# Side-chain replacements in a nanobody designed against glutamine synthetase

The target is type-1 glutamine synthetase 1 (glnA1) from *Dictyostelium discoideum*.

Target sequence: PRNSLQRAIDRLKNKFGISLKGSFEEEFYLIKKGDNNNSSVASLLNSIEKLDHGTFANYHSLDCYGDILEKITNALEEQGLPIEQLLSESGSGQFEITIDYTDIMEACDRHIIVRQTINSIASYNGYIATFIPKPFDGLVGSGCHAHLSLWDTNDSNLTPDANGECGLSLVNQFFIGGLLKHSKSLTALFNTTPNSYKRLKPFYWSGCNVSWGLDNKESFIRIPSSPFSATDGCSNFEIKTIDHTSNPYLAMAGIIHAGFDGIENSIAPPPPTSLFDQSVLNNQLIPSNFEDAIQSLKENHYLCENIGNDISNAFIHVKLAENKILKELSDDDQILKLLELF

Starting nanobody (VHH), numbered sequentially along the chain: QLQLVESGGGLVQAGGSLRLSCTASGFTYTMGWFRQGPGKEREFVASISWSGKSTYYADSVKGRFTISRDNAKNTLYLQMNSLKSEDTAVYYCAASITYRGSHLWSEDKYDYWGKGTRVTVSS

In silico complex, binder last:
């Protein structure tokens, strides 16, 4: 998969003089290990609820979060991974770490190290860190959002154009047009377990609408605004559906080839949408399950060939077999199984 | 919204000591002190992590000022010893409810600010 990404990077650069930079928003839960090893989903949820329930009335609970988060951030910085931001939602046990953007191969390599570091530090300090897309039905899901931008051979950002739709250059709009054209197939690369599709629902801010728009959290492609967007344009775009079940190299290879198709064929995206246009968007969703997503990928000979037919065929066969095994488990047993992997 | 209220400022003789306090209305991850002297831009003084184990000081105050916090009281302190006339400023409490990475001496790492407490050091 890493070699497949390198070929995609080279293809985009050789044909158009364009390179991709990006970063991932790493969302995860921290669960304190209990005396009974957290052997059920109910006990895992109780561990989060007990910690969060006493947070403002119990400084010991607040100190435990601060201590573990400080250890995680120190470890990442000692490894040379410059943290842009760490966010928490008070009372939820969920956190998000974002590393500074860089060229896309290094961003994918950094993603692997971030996950390994968070898992190791958490485990050593009496926590379970989990990146499962929807571990708890009543709580917010965990995504792995990608922020991306296009750059020329002079290392100038090609993404912004203050006069362009949503503050984007025409070439970036064509890239997005390609992404939307291939969005159903890309979903198979982004969301590879049955659990992934519990997160991917309308009105969950997961991005399951096949659309794009400025600050639209329900769109597959969100264009983040800044105070300077009206004068300078928007510097990047965000793919919201990706989760931690994806192989980042394979997912990004698919993104590049899809965007390449958009640029090469001048594929304009549909008009952008806002959150207030939900009635128009209800008929254009990504697949609601993995079987439909993988079928779309299987029929997408363009993506399969460019990623590599051998790699694509292996991915399809392995993931279908894995999904079949997972679907035989109860929802709770799926979570417990996935804790070993994510 | 999170509120930060400073206290403890006042008039003090050069070489004297003063202790500033800042009470937060809720959870804070990183807290710090900044100051703005007459006709100057606001500058970093000191910062401290939630656990209190990571502290940072501007070179101009290192060895003379000590930052600490009492999480049970949601209160940040700045013990200022061996005060000089150059320490005359309005001192601001600043906080973030999230970790903002390195460079905690930069104002853009703090989302919440107090109204300030005035310290005057007479010669």
């Amino acid at each position: 998969p890493r070699n497949s990404l390198q070929r995609a990077i080279d293809r985009l650069k050789n044909k158009f003089g364009i390179s991709l930079k990006g970063s991932f928003e790493e969302e995860f839960y921290l669960i304190k290990k209990g005396d009974n090893n957290n052997s059920s989903v109910a006990s895992l949820l109780n561990s989060i609820e007990k910690l969060d329930h006493g947070t403002f009335a119990n400084y010991h609970s607040l100190d435990c979060y601060g201590d573990i988060l400080e250890k995680i951030t120190n470890a990442l910085e000692e490894q040379g991974l410059p943290i842009e931001q760490l966010l928490s939602e008070s009372g939820s046990g969920q956190f998000e770490i974002t590393i500074d953007y860089t060229d896309i191969m290094e961003a994918c390599d950094r993603h692997i190290i971030v996950r390994q570091t968070i898992n190791s530090i958490a485990s050593y300090n009496g926590y379970i860190a989990t990146f499962i897309p929807k571990p708890f039905d009543g709580l917010v899901g965990s995504g792995c959002h990608a922020h991306l931008s296009l750059w020329d051979t002079n290392d100038s950002n090609l993404t912004p154009d203050a006069n362009g739709e949503c503050g984007l250059s025409l070439v970036n709009q064509f890239f997005i047009g390609g992404l939307l054209k291939h969005s159903k197939s890309l979903t198979a690369l982004f969301n590879t377990t049955p659990n992934s599709y519990k997160r991917l629902k309308p009105f969950y801010w997961s991005g399951c609408n096949v659309s794009w728009g400025l600050d639209n959290k329900e769109s597959f492609i969100r264009i983040p605004s800044s105070p300077f967007s009206a004068t300078d344009g928007c510097s990047n775009f965000e793919i919201k559906t990706i989760d931690h079940t994806s192989n980042p190299y394979l997912a990004m290879a698919g993104i590049i080839h899809a965007g390449f198709d958009g640029i090469e064929n001048s594929i304009a995206p549909p008009p952008p949408t806002s959150l207030f246009d939900q009635s128009v968007l209800n008929n254009q969703l990504i697949p609601s399950n993995f079987e439909d997503a993988i079928q779309s990928l299987k029929e997408n000979h363009y993506l399969c060939e460019n990623i590599g037919n051998d790699i694509s065929n292996a991915f399809i066969h392995v993931k279908l077999a894995e999904n079949k095994i997972l679907k035989e488990l109860s929802d709770d047993d799926q979570i417990l199984k996935l804790l070993e992997l994510f | 919204q999170l509120q930060l209220v400073e206290s403890g400022g006042g008039l003090v003789q050069a070489g004297g000591s003063l202790r500033l306090s800042c009470t937060a209305s809720g959870f804070t991850y990183t807290m710090g002190w900044f100051r703005q002297g007459p006709g100057k831009e606001r500058e970093f003084v000191a910062s401290i992590s939630w656990s209190g184990k990571s502290t940072y000081y501007a070179d101009s105050v290192k060895g003379r000022f000590t930052i600490s916090r009492d999480n049970a009281k949601n209160t940040l302190y700045l013990q200022m010893n061996s005060l000089k006339s150059e320490d005359t400023a309005v001192y601001y409490c600043a906080a973030s409810i999230t970790y903002r990475g390195s460079h905690l001496w930069s104002e853009d790492k703090y989302d919440y600010w107090g109204k300030g407490t005035r310290v005057t050091v007479s010669s």

All structures and all effects of sequence changes are inferred from computational predictions rather than measured.

## Y29W

Replacing binder Tyr29 with tryptophan leaves the ranking as poor as that of the starting sequence, which serves as the baseline. Neither nanobody is placed reliably on the target, so a larger ring here is not sufficient by itself.

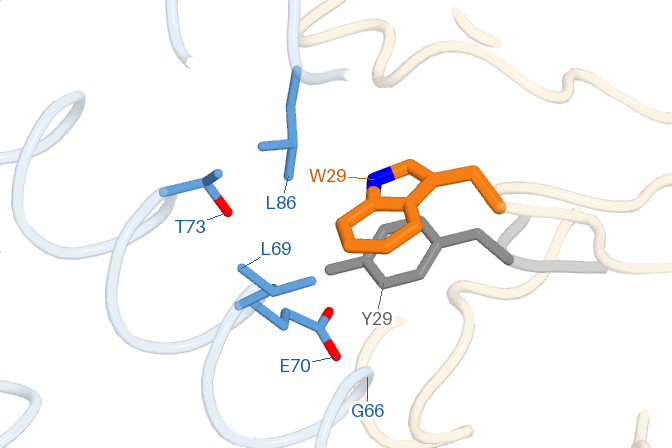
Y29W, with the old side chain in gray, the new one in orange, and target Gly66, Leu69, Glu70, Thr73 and Leu86 in blue. Here and below, any dashes link polar atoms that lie close in one sampled model; the description keeps to bonds found in a majority of the models.

## S51A

The S51A design ranks no better than the baseline. Removing the hydroxyl of binder Ser51 yields no dependable binding mode, and there are no contacts to interpret.

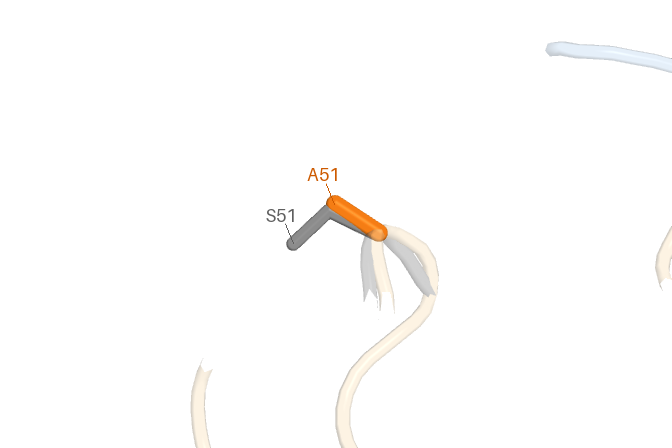
S51A, with the old binder superimposed on the new pose and no target residue near enough to draw.

## T98V, R100T and D108G

Together, T98V, R100T and D108G leave computed binding equally poor. The binder's third hypervariable loop loses two charges and gains a small hydrophobic side chain, but its placement remains uncertain.

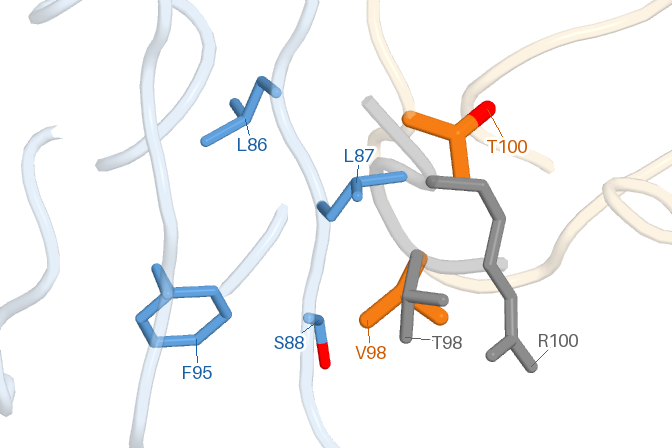
T98V and R100T near target Leu86, Leu87, Ser88 and Phe95, with the old binder superimposed on the new pose.

## Y29W and T98V

Pairing Y29W with T98V makes no difference to the ranking. The complex is still ill defined, and the starting sequence remains the baseline.

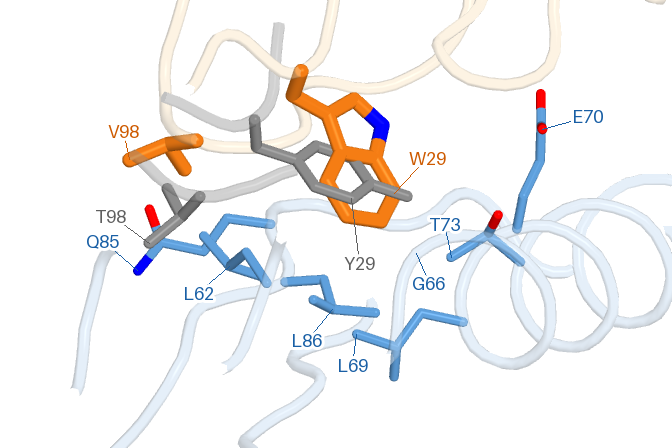
Y29W and T98V, with target residues including Leu62, Leu69, Glu70 and Leu86.

## Y29W, W50R and S102R

The design combining Y29W, W50R and S102R is predicted to bind far better and becomes the baseline. A defined interface now appears. Binder Trp29 lies against target Gly66, Leu69 and Glu70 on a helix and Leu86 on a strand. Binder Arg50 forms salt bridges with target Asp67 and Glu70, and rests on Gly66 while hydrogen bonding to its backbone. Binder Arg102 pairs with target Glu77.

The arginines plausibly succeed by complementing the acidic face of this helix. Since Y29W alone does not help, at least one of them appears necessary, although the individual contributions cannot be separated.

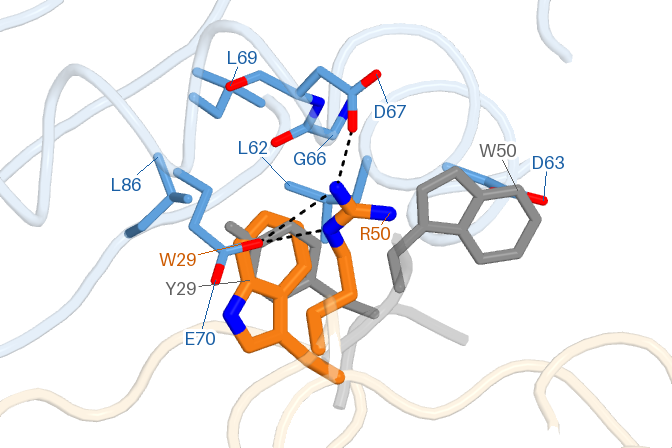
Y29W and W50R, with target residues including Gly66, Asp67, Leu69, Glu70 and Leu86.

## Y99I and G101F

With Y99I and G101F, computed binding falls sharply, and both replacements are discarded. In the baseline, binder Tyr99 contacts target Thr73, Glu77, Ile83 and Leu86, hydrogen bonds to Glu77, and pairs its backbone with that of Leu86. Binder Gly101 only grazes target Glu77, Ile83 and Glu84.

The new design has no reliable placement. Isoleucine lacks the ring and hydroxyl of tyrosine, and phenylalanine may not fit where glycine does, so either replacement could be responsible.

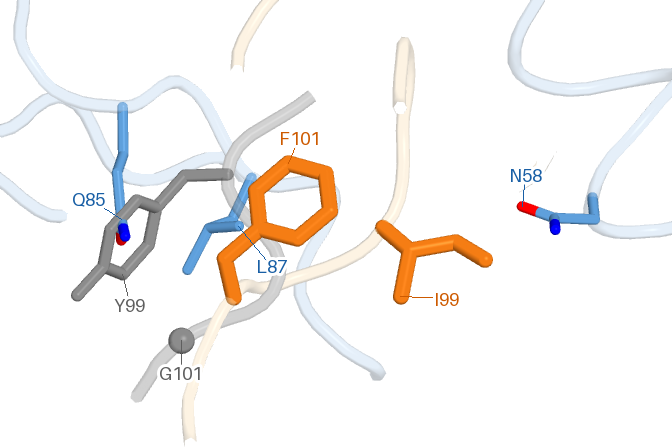
Y99I and G101F with target Asn58, Gln85 and Leu87, the old binder being superimposed on the new pose.

## R100Y

R100Y is expected to enhance affinity greatly and is carried forward. Binder Arg100 makes only marginal contact with target Ile83, Glu84 and Gln85, whereas Tyr100 settles against Gln85. A flat ring probably covers this strand surface better than a flexible, charged chain.

The interface also shifts elsewhere. Binder Leu2 gains contact with target Tyr59, and binder Phe27 forms a backbone hydrogen bond to that residue while moving its packing from target Asp63 to Gly66. Binder Trp29 loses contact with target Gly66 and Leu86. Some of the benefit may therefore come from this rearrangement.

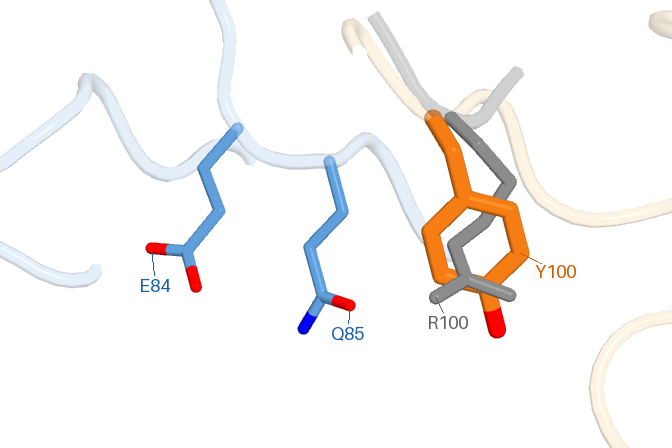
R100Y beside target Glu84 and Gln85.

## R50H and T98W

The combination of R50H and T98W is computed to be strongly unfavorable, so the baseline stands. Binder Arg50 had formed a salt bridge with target Glu70, while binder Thr98 only skimmed target Gln85, Leu86 and Leu87. After replacement, the binding mode is no longer well defined. Histidine, shorter and mostly neutral, is a poor substitute in an ion pair, and tryptophan may crowd the strand. This design cannot distinguish the two explanations.

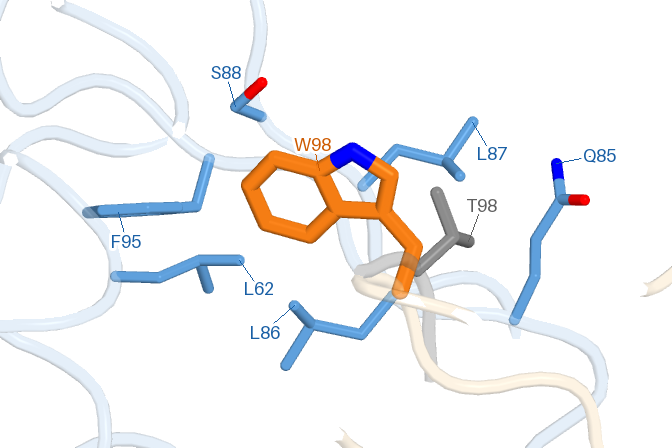
T98W with target Leu62, Gln85, Leu86, Leu87, Ser88 and Phe95.

## Y99W

The Y99W design ranks worse and is not retained. Binder Trp99 keeps the backbone hydrogen bond with target Leu86 and the packing against Ile83 and Leu86. It also leans on target Glu77 and Gln85, but loses the Thr73 contact and the hydrogen bond to Glu77. Elsewhere, binder Arg50 stops packing against target Glu70, and the backbone of binder Gln1 gains a hydrogen bond to target Thr55. The shape and hydroxyl of tyrosine seem to matter more here than extra aromatic surface.

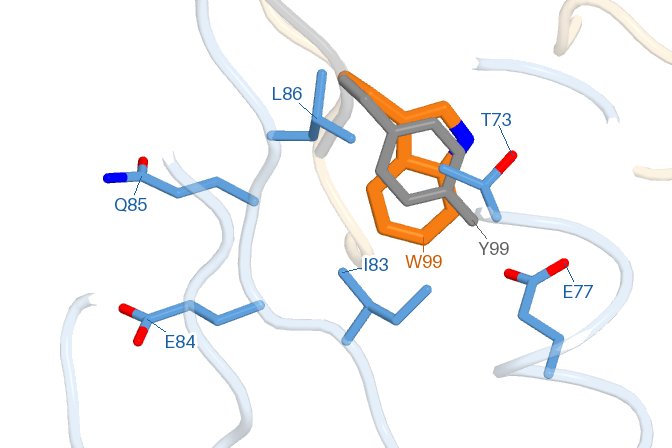
Y99W among target Thr73, Glu77 and Ile83 through Leu86.

## K53G, T98I, D108G and K109D

Computed binding goes up with K53G, T98I, D108G and K109D, and all four enter the baseline. Binder Ile98 packs against target Leu87, which Thr98 had only brushed. The other three positions make no consistent target contact before or after replacement. Hydrophobic pairing of isoleucine with leucine is the most visible explanation, but T98I is not tested alone, and altered charge or loop flexibility could contribute.

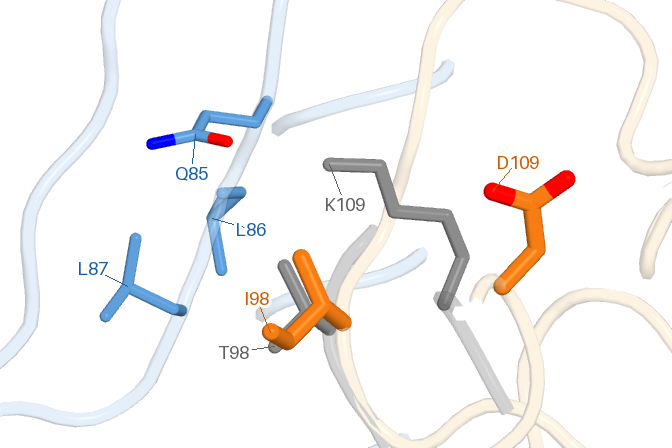
T98I and K109D, with target Gln85, Leu86 and Leu87.

## I97L and I98V

I97L with I98V leaves predicted affinity about the same, and the baseline is kept. Binder Val98 still reaches target Leu87, while binder Leu97 retains target Leu62 and trades Tyr59 for His60. Binder Gln1 and Tyr112 gain hydrogen bonds to target His60, as binder Leu2 and Phe27 lose their interactions with target Tyr59. These gains and losses may roughly cancel.

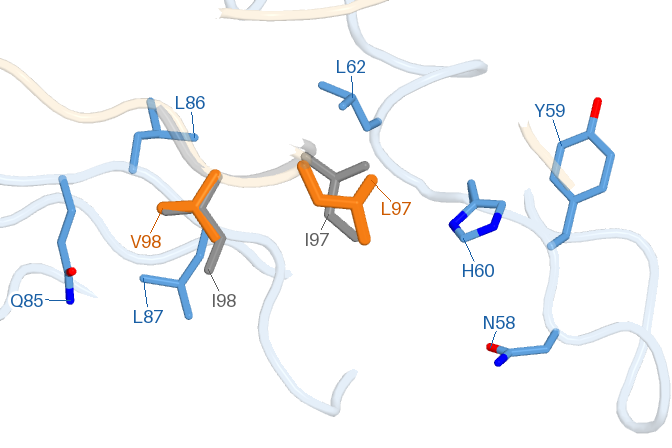
I97L and I98V, with target residues including Tyr59, His60, Leu62 and Leu87.

## T28I, I98V and W105T

The replacements T28I, I98V and W105T are together expected to reduce affinity and are dropped. Binder Val98 preserves the contact with target Leu87, and binder positions 28 and 105 have no stable target partner in either design. The backbone of binder Gly26 even gains a hydrogen bond to target Tyr59. The contacts do not account for the decline.

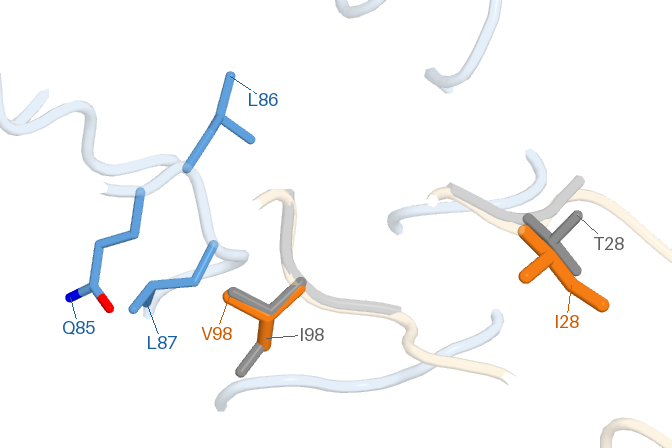
I98V and T28I, with target Gln85, Leu86 and Leu87.

## I98V and G101S

Combining I98V and G101S is computed to be roughly neutral, leaving the baseline unchanged. Binder Gly101 forms main-chain hydrogen bonds with target Ile83 and Glu84. Serine keeps only the Ile83 pairing, but adds hydrogen bonds to target Glu77 and the Ile83 backbone, and nestles against Pro82 and Ile83.

Binder Val98 touches target Gln85 and Leu87, binder Tyr99 shifts its packing from target Leu86 to Glu77, and binder Phe27 regains target Asp63. A small polar side chain thus appears tolerated at position 101.

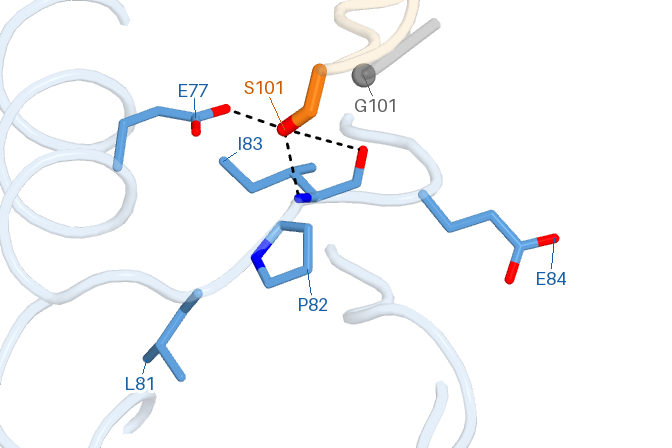
G101S beside target Glu77, Leu81, Pro82, Ile83 and Glu84.

## S54Y, I98V and W105T

The design carrying S54Y, I98V and W105T is predicted to bind slightly worse and is set aside. Binder Val98 again contacts target Leu87, and binder positions 54 and 105 engage the target steadily in neither design, so the contacts offer no explanation. Both designs containing W105T decline, whereas the other I98V designs hold level. Binder Trp105 may therefore support the loop's conformation, although no design isolates it.

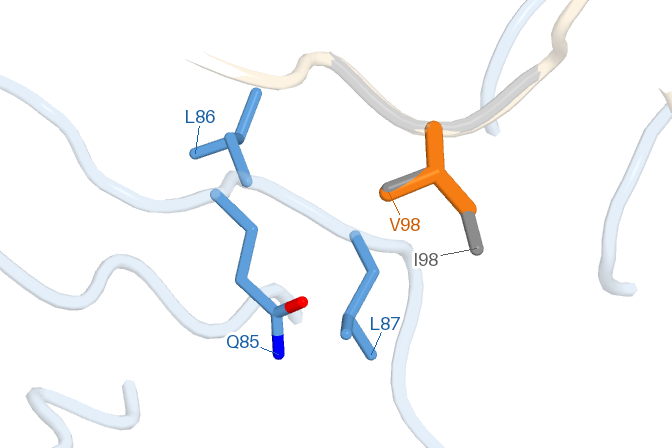
I98V beside target Gln85, Leu86 and Leu87.

## Final design and interface preferences

The best design carries Y29W, W50R, K53G, T98I, R100Y, S102R, D108G and K109D. It ranks far above the starting nanobody and has a confidently predicted interface.

Final sequence: QLQLVESGGGLVQAGGSLRLSCTASGFTWTMGWFRQGPGKEREFVASISRSGGSTYYADSVKGRFTISRDNAKNTLYLQMNSLKSEDTAVYYCAASIIYYGRHLWSEGDYDYWGKGTRVTVSS

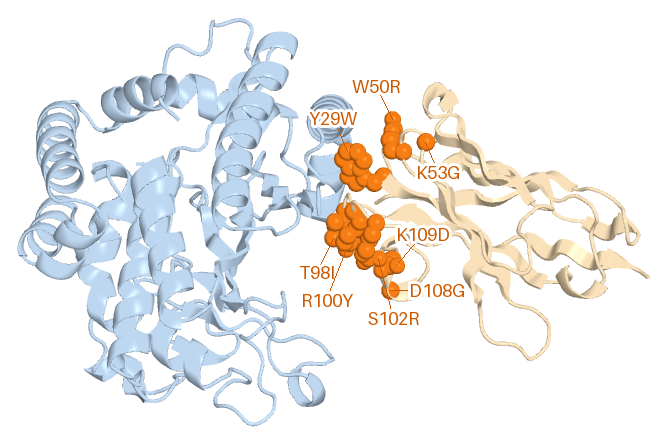
The final complex, with the target in pale blue, the binder in pale orange, and side chains that differ from the start as orange spheres.

The predictions favor a binder that engages both the target's acidic helix and its neighboring strand. On the helical side, they favor arginine at binder position 50 opposite target Glu70, with binder Leu2, Phe27, Trp29 and Ile97 supplying hydrophobic surface around target Tyr59, Leu62 and Leu69. Binder Arg102 is retained, but its salt bridge is not among the final contacts.

Along the strand, they favor a branched aliphatic residue at binder position 98 against target Leu87, tyrosine at 99 linking target Glu77 and Leu86, and tyrosine at 100 over target Gln85. Glycine or serine at binder position 101 permits backbone pairing with target Ile83. The predictions disfavor tryptophan at binder position 99, the pairs Y99I with G101F and R50H with T98W, and, more tentatively, the loss of binder Trp105.